Interviewer: What surface does this minibinder cover?

Designer: A patch made mostly of loops on an arginase from Bacillales. Every structure and binding effect here is a computed guess, presumably reasonable, but not measured.

Interviewer: The target is: MESTADSGISLLNFDGTLQKQASLQTYPAEWIDFSDLSGCRGYCTGESLRKIRSRLRSRKHRRVTLIGPGNYHYVTYVLLSEIRQPFSLVLFDHHTDLAMGDGSPYLSCGSWVSCALETLPLLERVIIIGANVPAAGGAAEWPDKVSVIPERDVRRMTAEMIARTVRALAPGLPLYISVDKDVLGPDHAATDWDQGSMSLRQLLDVIRELKRTRPLAGADICGEMPLGPIDLLSGERLRHLKKNERANKAIVDALLAG

The 79-residue starting binder is: MPEAVRKFFEKYGYKNLKKKEKSINKKAKKYGVDLNDPKILDFFMNMLEESERGGYSDPVSDEDLEEIFLVLKEIAEKQ

Here is the predicted structure of the unmutated complex.
């Protein structure tokens, strides 16, 4: 059973994007700084991976991690590698992140699921929800471990139907939940990747349904619009920031509840 | 710059191919990466497809290329 005493979150700083969302500090929160690293935006060198793993090891808040921009989604791989019991991954993502398939030679925001399947023997199942793929095509490299509920099917499903499908596809093990906000429609989040069509309410309801019956092994959130100082003068960019902040708080609340 | 790389940027509508080619060749030299090695080229093409950002002005920025080449350097050094 995961620690139930931890009510806080870990906030990762790669580029200052999450620091602009001041309401995230209404939780007990710990910042972990990576703004000094190179070779880590989108693609992670072995040197940067070692530094990221090292700095994450001593964090106090392990239940929910906010990663920041989707360019750093590969940090989920590091978080999964810390789990010492069999578990399944539920990934809300407009992309499968299965680039290079089996034998991936690098860690990236597009390859990290392949890396996890190749190297983490305790990862029993991966269920990807909301990806823009044909229903039959998204899991060809790992037919016994990977299942995809594609975006077109998600649009026709209730949260209960999605949760029931996850239950049927995965064993009764703890779940790790990773949310890339690019799974959401543009009314609900704004990221620097192409957006899906899931509503925030649908996402939250699926999370709540999954938590009713499964302990969490951990959770993380990514998907942002990186902002430079000049972007804060743009009304559109400020609306993106506020939209993402609202979504982050709602997702954190759902993940921490109970 | 290999033909596959040129075709990638043409596919997404990028019009400054000579400038992009110069940037890519400079980075390949800077990091000691041989894009004529078929394995290295295959990794590079996959990274380009992963990085693509909607094509018509600059589907993979020079900043993105810098990050890609840092990883390609590491891969090449392990050979």
């Amino acid at each position: 059973m995961e620690s139930t005493a931890d009510s806080g979150i870990s906030l990762l700083n790669f580029d200052g994007t999450l620091q602009k969302q001041a309401s995230l500090q209404t939780y007990p929160a710990e910042w972990i700084d990576f703004s000094d690293l190179s070779g880590c935006r989108g693609y992670c060198t072995g040197e940067s991976l070692r530094k990221i793993r090292s700095r994450l090891r001593s964090r106090k808040h392990r239940r929910v991690t906010l990663i920041g921009p989707g360019n750093y989604h590969y940090v989920t791989y590091v978080l999964l590698s810390e789990i010492r019991q069999p578990f399944s991954l539920v990934l809300f993502d407009h992309h499968t992140d299965l680039a290079m398939g089996d034998g991936s030679p690098y860690l990236s925001c597009g390859s990290w699921v392949s890396c996890a399947l190749e190297t983490l023997p305790l990862l029993e199942r991966v269920i990807i929800i909301g990806a823009n793929v044909p229903a039959a095509g998204g899991a060809a490299e790992w037919p016994d471990k990977v299942s995809v509920i594609p975006e077109r099917d998600v649009r026709r499903m209730t949260a209960e139907m999605i949760a029931r499908t996850v239950r049927a596809l995965a064993p009764g093990l703890p779940l790790y939940i990773s949310v890339d906000k690019d799974v959401l429609g543009p009314d609900h989040a704004a990221t620097d990747w192409d957006q899906g069509s899931m509503s925030l309410r649908q996402l939250l309801d699926v999370i709540r349904e999954l938590k009713r019956t499964r302990p969490l092994a951990g959770a993380d959130i990514c998907g942002e619009m990186p902002l430079g100082p000049i972007d804060l003068l743009s009304g559109e960019r400020l609306r993106h920031l506020k939209k993402n902040e609202r979504a982050n708080k709602a997702i954190v609340d759902a993940l921490l509840a109970g | 710059m290999p033909e596959a790389v040129r075709k990638f940027f043409e596919k997404y509508g990028y019009k400054n191919l000579k400038k992009k080619e110069k940037s890519i060749n400079k980075k390949a030299k800077k990091y000691g990466v041989d894009l004529n090695d078929p394995k290295i080229l295959d990794f590079f093409m996959n990274m380009l497809e992963e990085s693509e950002r909607g094509g018509y002005s600059d589907p993979v920025s020079d900043e993105d290329l810098e990050e890609i080449f840092l990883v390609l350097k590491e891969i090449a050094e392990k050979q």

Each trial mutates the template, the best binder so far. What does D64->T do to affinity?

Designer: D64, on helix 4, forms a salt bridge with target R41. Predicted affinity falls sharply, and no reliable pose emerges, probably because neutral threonine cannot replace that charge pairing.

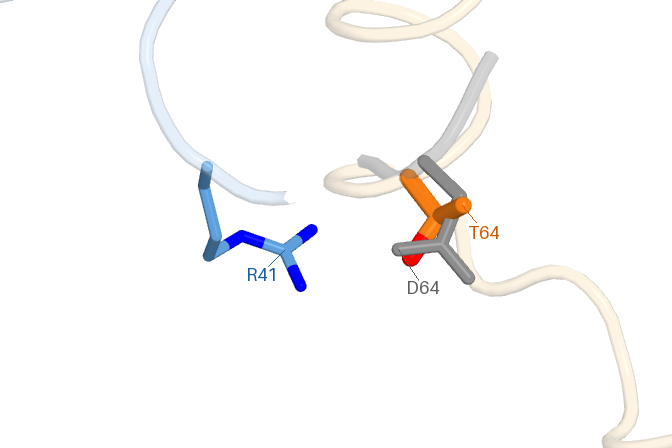
D64->T beside target R41, with the old side chain gray, the new one orange and target residues blue. Only one of the repeated predictions is pictured each time, with dashes for its possible hydrogen bonds; the text follows the consensus of the predictions, so the two can differ.

Interviewer: What would you expect from Y56->L?

Designer: This loop tyrosine has no steady target contact. Expect much weaker binding. The binder cannot be placed confidently, which the contacts don't explain.

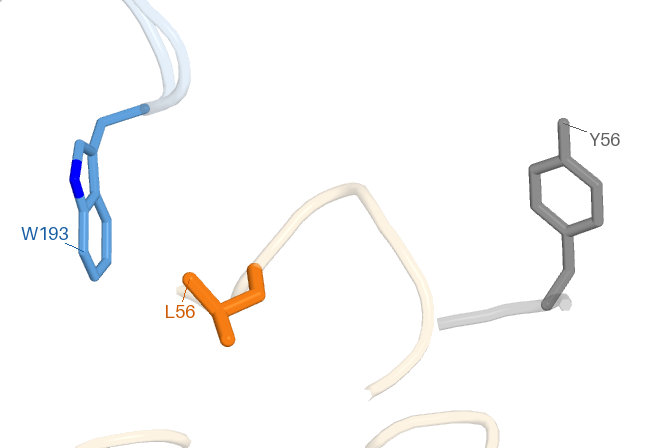
Y56->L with target W193.

Interviewer: Is S51->D + G54->L favourable?

Designer: On helix 3, S51 hydrogen-bonds to target Y43, while G54 has no regular partner. The prediction is strongly favourable, and this becomes the template. D51 keeps the bond and also rests against Y43. L54 lies against target H95 and W193, with a backbone hydrogen bond to H95. Binder G55 now bonds to target D194, and binder Y56 to target N71, although binder E50 loses its bonds to target Y43 and Y106. Leucine plausibly anchors the neighbouring loop, but neither mutation is isolated.

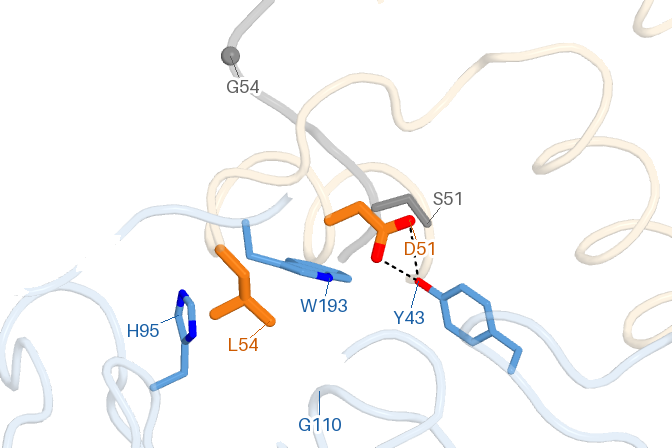
S51->D + G54->L with target Y43, H95, G110 and W193.

Interviewer: Does the K78->S variant lose affinity?

Designer: K78, on helix 4, makes no consistent target contact. Yes, much of the predicted affinity goes, along with any dependable pose. The contacts offer no explanation.

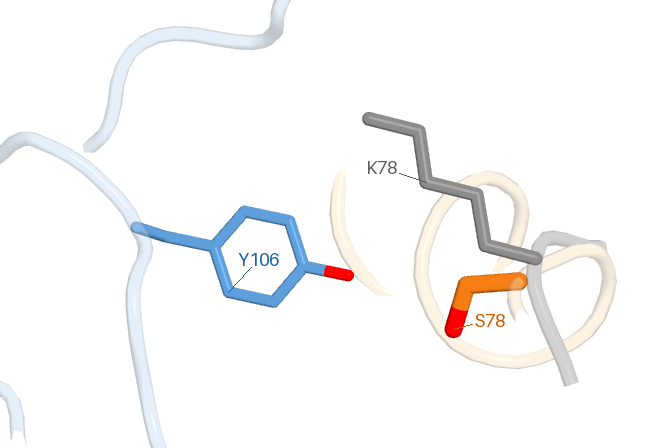
K78->S with target Y106.

Interviewer: Does F43->D + V60->Y help or hurt?

Designer: F43, on helix 3, leans on target P105 and Y106; loop residue V60 has no steady partner. The pair hurts modelled binding badly, leaving the pose uncertain. A charge against those rings may be costly, though V60->Y could contribute.

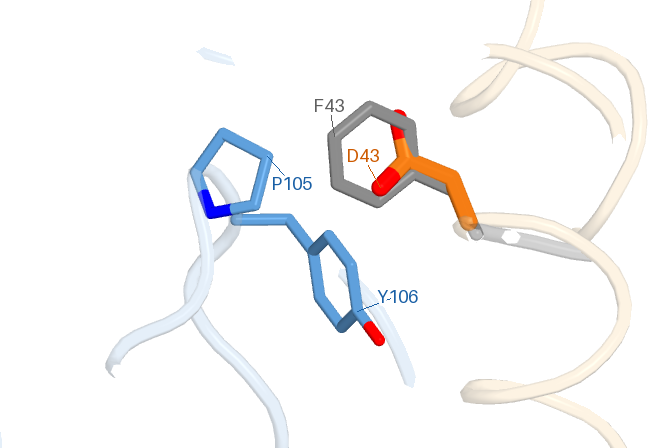
F43->D with target P105 and Y106.

Interviewer: What does L54->H do to affinity?

Designer: L54 sits against target H95 and W193. Predicted affinity drops steeply, with no convincing pose. This spot probably suits a nonpolar side chain better than a polar ring.

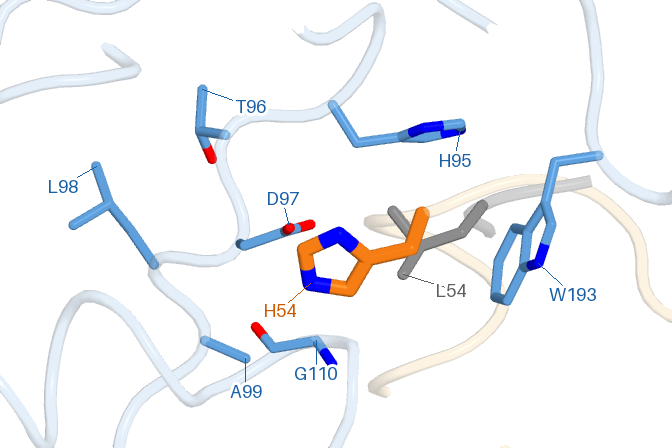
L54->H amid target residues including H95, L98 and W193.

Interviewer: What should we expect from G55->T?

Designer: G55, in the loop, bonds backbone to backbone with target D194. Expect far weaker binding. T55 holds no steady contact, and binder L54 lets go of target H95 and W193. Glycine probably allows a backbone shape that branched threonine resists.

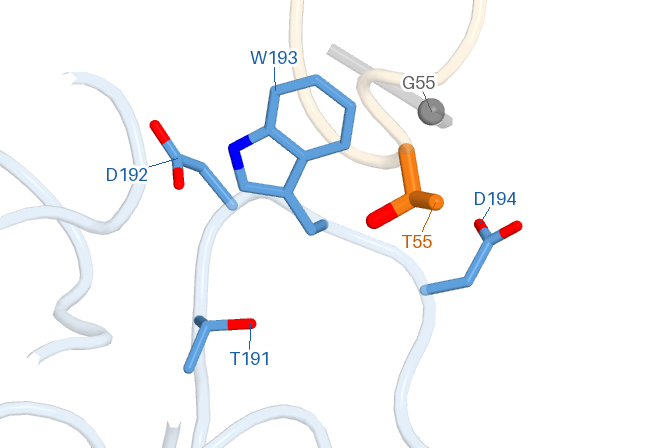
G55->T with target T191, D192, W193 and D194.

Interviewer: Is E67->S a favourable change?

Designer: E67, on helix 4, hydrogen-bonds to the backbone of target G39, C40 and R41. Yes, it is predicted to be favourable, and the template takes it. S67 keeps the C40 and R41 bonds. Binder Y56 gains a bond to target R41, and binder V71 reaches target C44 and T45. A shorter side chain may let the helix settle closer.

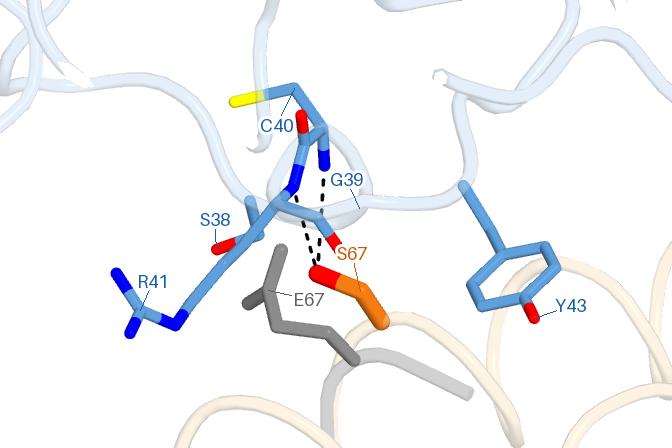
E67->S with target S38, G39, C40, R41 and Y43.

Interviewer: Does Y56->F + S67->E lose affinity?

Designer: Y56 now bonds to target R41 and N71 and touches D192 and W193; S67 holds the target's C40 and R41 backbone. Yes, the computed loss is large. The pose shifts, F56 only grazes R41, and binder G55 loses its bond, though E67 regains its bond to target G39. Losing the tyrosine hydroxyl probably matters, but the pair also undoes a helpful mutation.

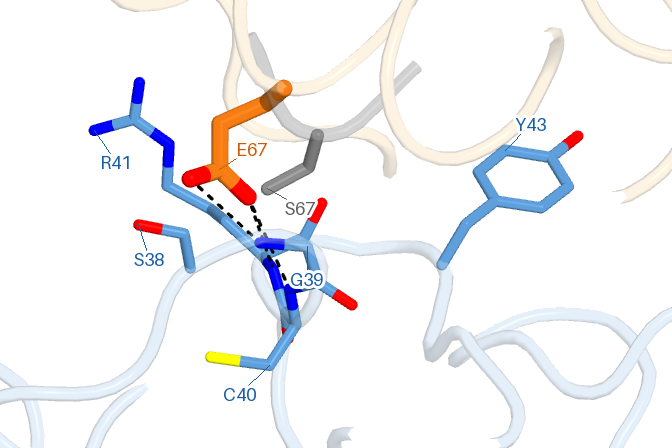
S67->E with target S38, G39, C40, R41 and Y43.

Interviewer: Does V71->I help or hurt?

Designer: V71, on helix 4, nestles among target Y43, C44, T45 and Y106. It hurts predicted binding severely, and no trustworthy pose remains. There may be no room for another carbon.

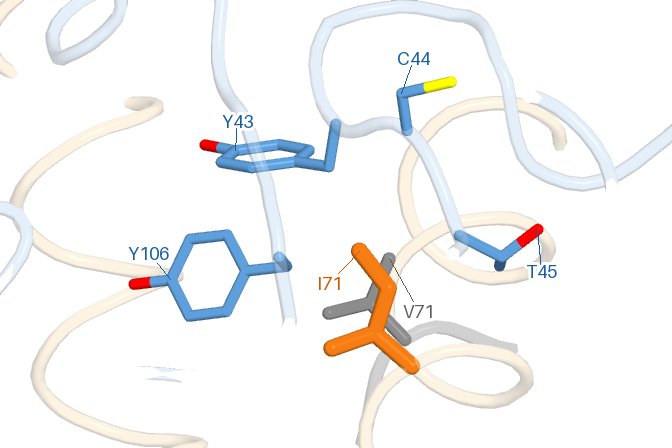
V71->I with target Y43, C44, T45 and Y106.

Interviewer: What does Y56->S + L70->Y do to affinity?

Designer: Y56 spans target R41, N71, D192 and W193, while L70, on helix 4, covers target S38 and G39. Modelled affinity is greatly reduced. Y70 keeps leucine's partners, but S56 touches only W193, and binder D51 loses target Y43. The missing ring at 56 seems the likelier cause, though the mutations come together.

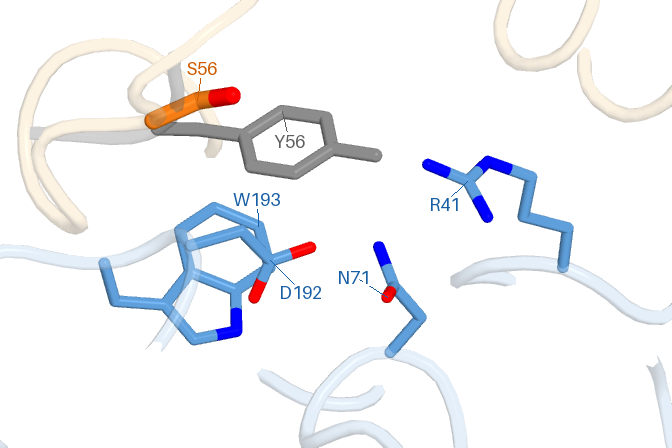
Y56->S with target R41, N71, D192 and W193.

Interviewer: What would you expect of S67->H?

Designer: S67 touches target G39 and bonds to the C40 and R41 backbone. Expect much weaker binding. H67 bonds to R41 but gives up those backbone bonds, and new contacts elsewhere apparently don't compensate. Its ring probably cannot approach the backbone as serine or flexible glutamate can.

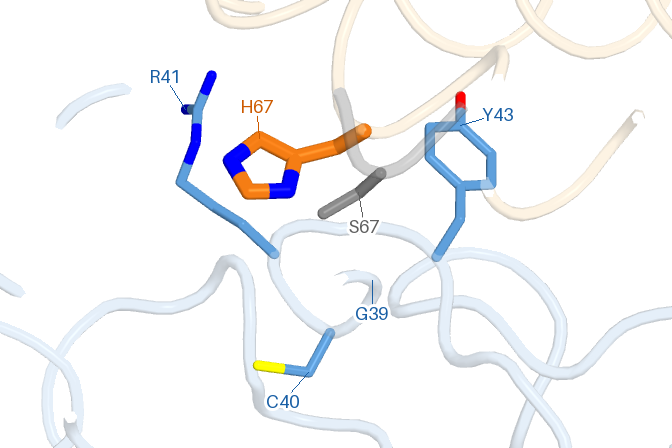
S67->H with target G39, C40, R41 and Y43.

Interviewer: Is E74->V favourable?

Designer: E74, on helix 4, touches target T45 and bonds to the G46 backbone. No, the prediction is strongly unfavourable, with no settled pose. The likely reason is that valine's side chain cannot accept that hydrogen bond.

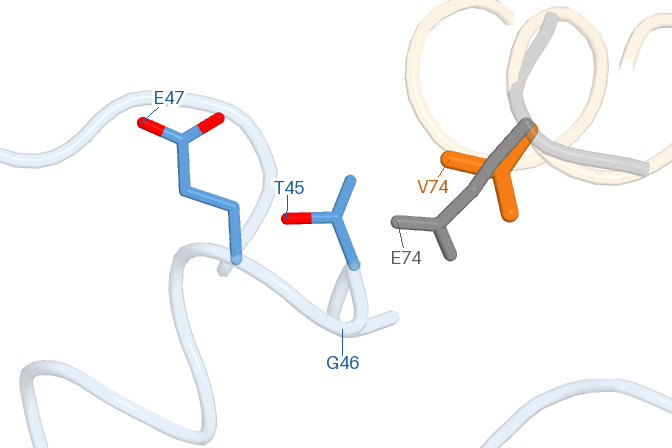
E74->V with target T45, G46 and E47.

Interviewer: Does the I68->K variant lose affinity?

Designer: I68, on helix 4, rests on target Y43. No, it gains predicted affinity and becomes the template. K68 still lies against Y43, while binder E50 gains bonds to target Y43 and S108 and contact with G110. Lysine's hydrocarbon stem can preserve the packing, so the benefit may be indirect.

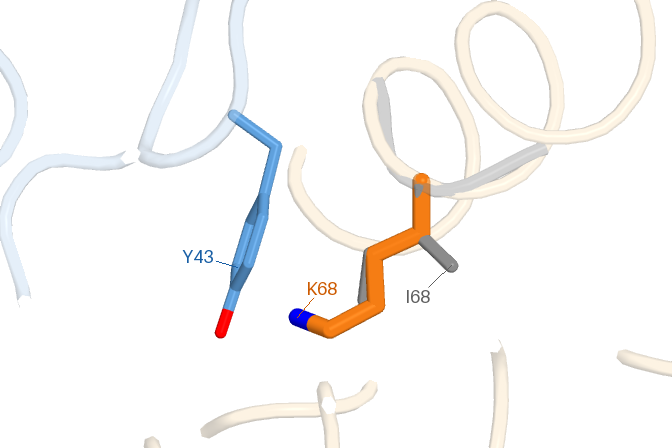
I68->K with target Y43.

Interviewer: Does D51->E + E63->L help or hurt?

Designer: D51 touches and bonds to target Y43; E63, on helix 4, only brushes target R41. Neither: computed binding is about the same, so the template stays. E51 loses the bond but touches target Y43 and W193, and L63 remains marginal. The added packing may offset the lost bond.

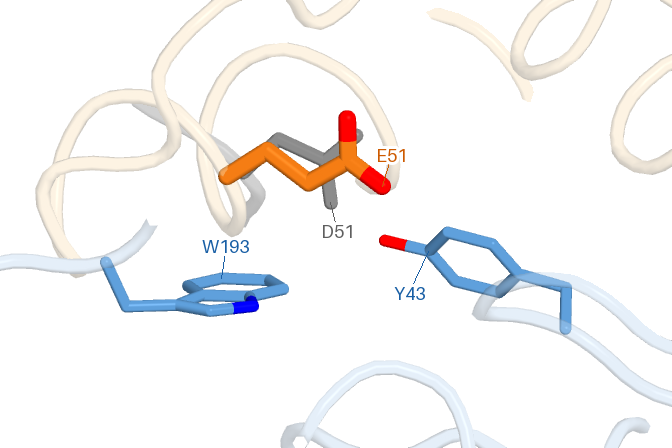
D51->E with target Y43 and W193.

Interviewer: What does S67->L + L70->W do to affinity?

Designer: S67 bonds to the target's C40 and R41 backbone, and L70 meets target S38 and G39. Predicted affinity plunges, with no credible pose. Leucine lacks serine's hydroxyl, and both replacements add bulk, so either could be responsible.

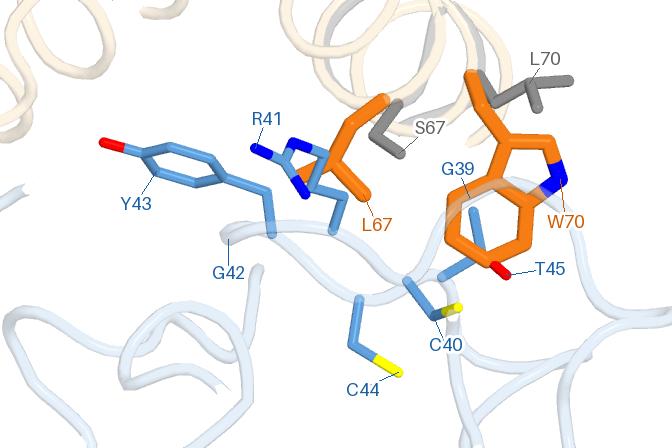
S67->L + L70->W with target residues G39 through T45.

Interviewer: Which design comes out best?

Designer: The one carrying S51->D + G54->L + E67->S + I68->K, which has a confident modelled interface and is predicted to bind far better than the start: MPEAVRKFFEKYGYKNLKKKEKSINKKAKKYGVDLNDPKILDFFMNMLEEDERLGYSDPVSDEDLESKFLVLKEIAEKQ

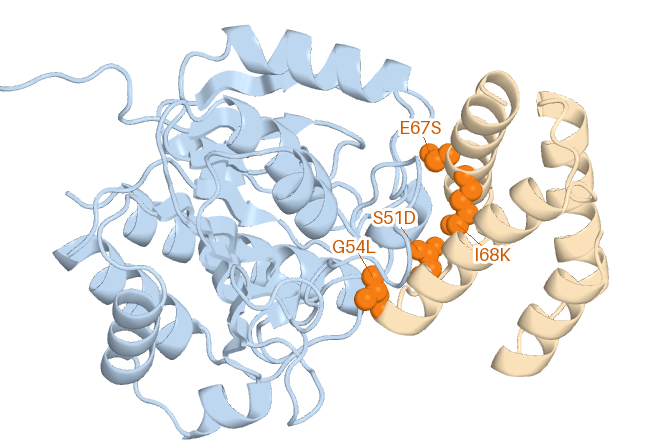
The final complex, with the target pale blue, the binder pale orange and side chains that differ from the start as orange spheres.

Interviewer: What does this target want from a binder?

Designer: Along binder helix 4, the predictions favour an acid at 64 for target R41, a small hydrogen-bonding residue at 67 for the C40 and R41 backbone, and lysine over isoleucine at 68 against target Y43. They also favour compact valine at 71 and glutamate at 74 for the target's G46 and E47 backbone.

On helix 3 and its loop, they favour leucine at 54 against target H95 and W193, glycine at 55 for target D194, and tyrosine at 56 for target R41 and N71. Paired mutations suggest, less firmly, keeping binder F43 against target P105 and allowing either acid at binder position 51.

They argue against a polar ring at 54, branching at 55, bulky residues at 67, extra size at 71, and removing the acids at 64 or 74. Even a binder residue without steady contacts, such as K78, should not be assumed free to change.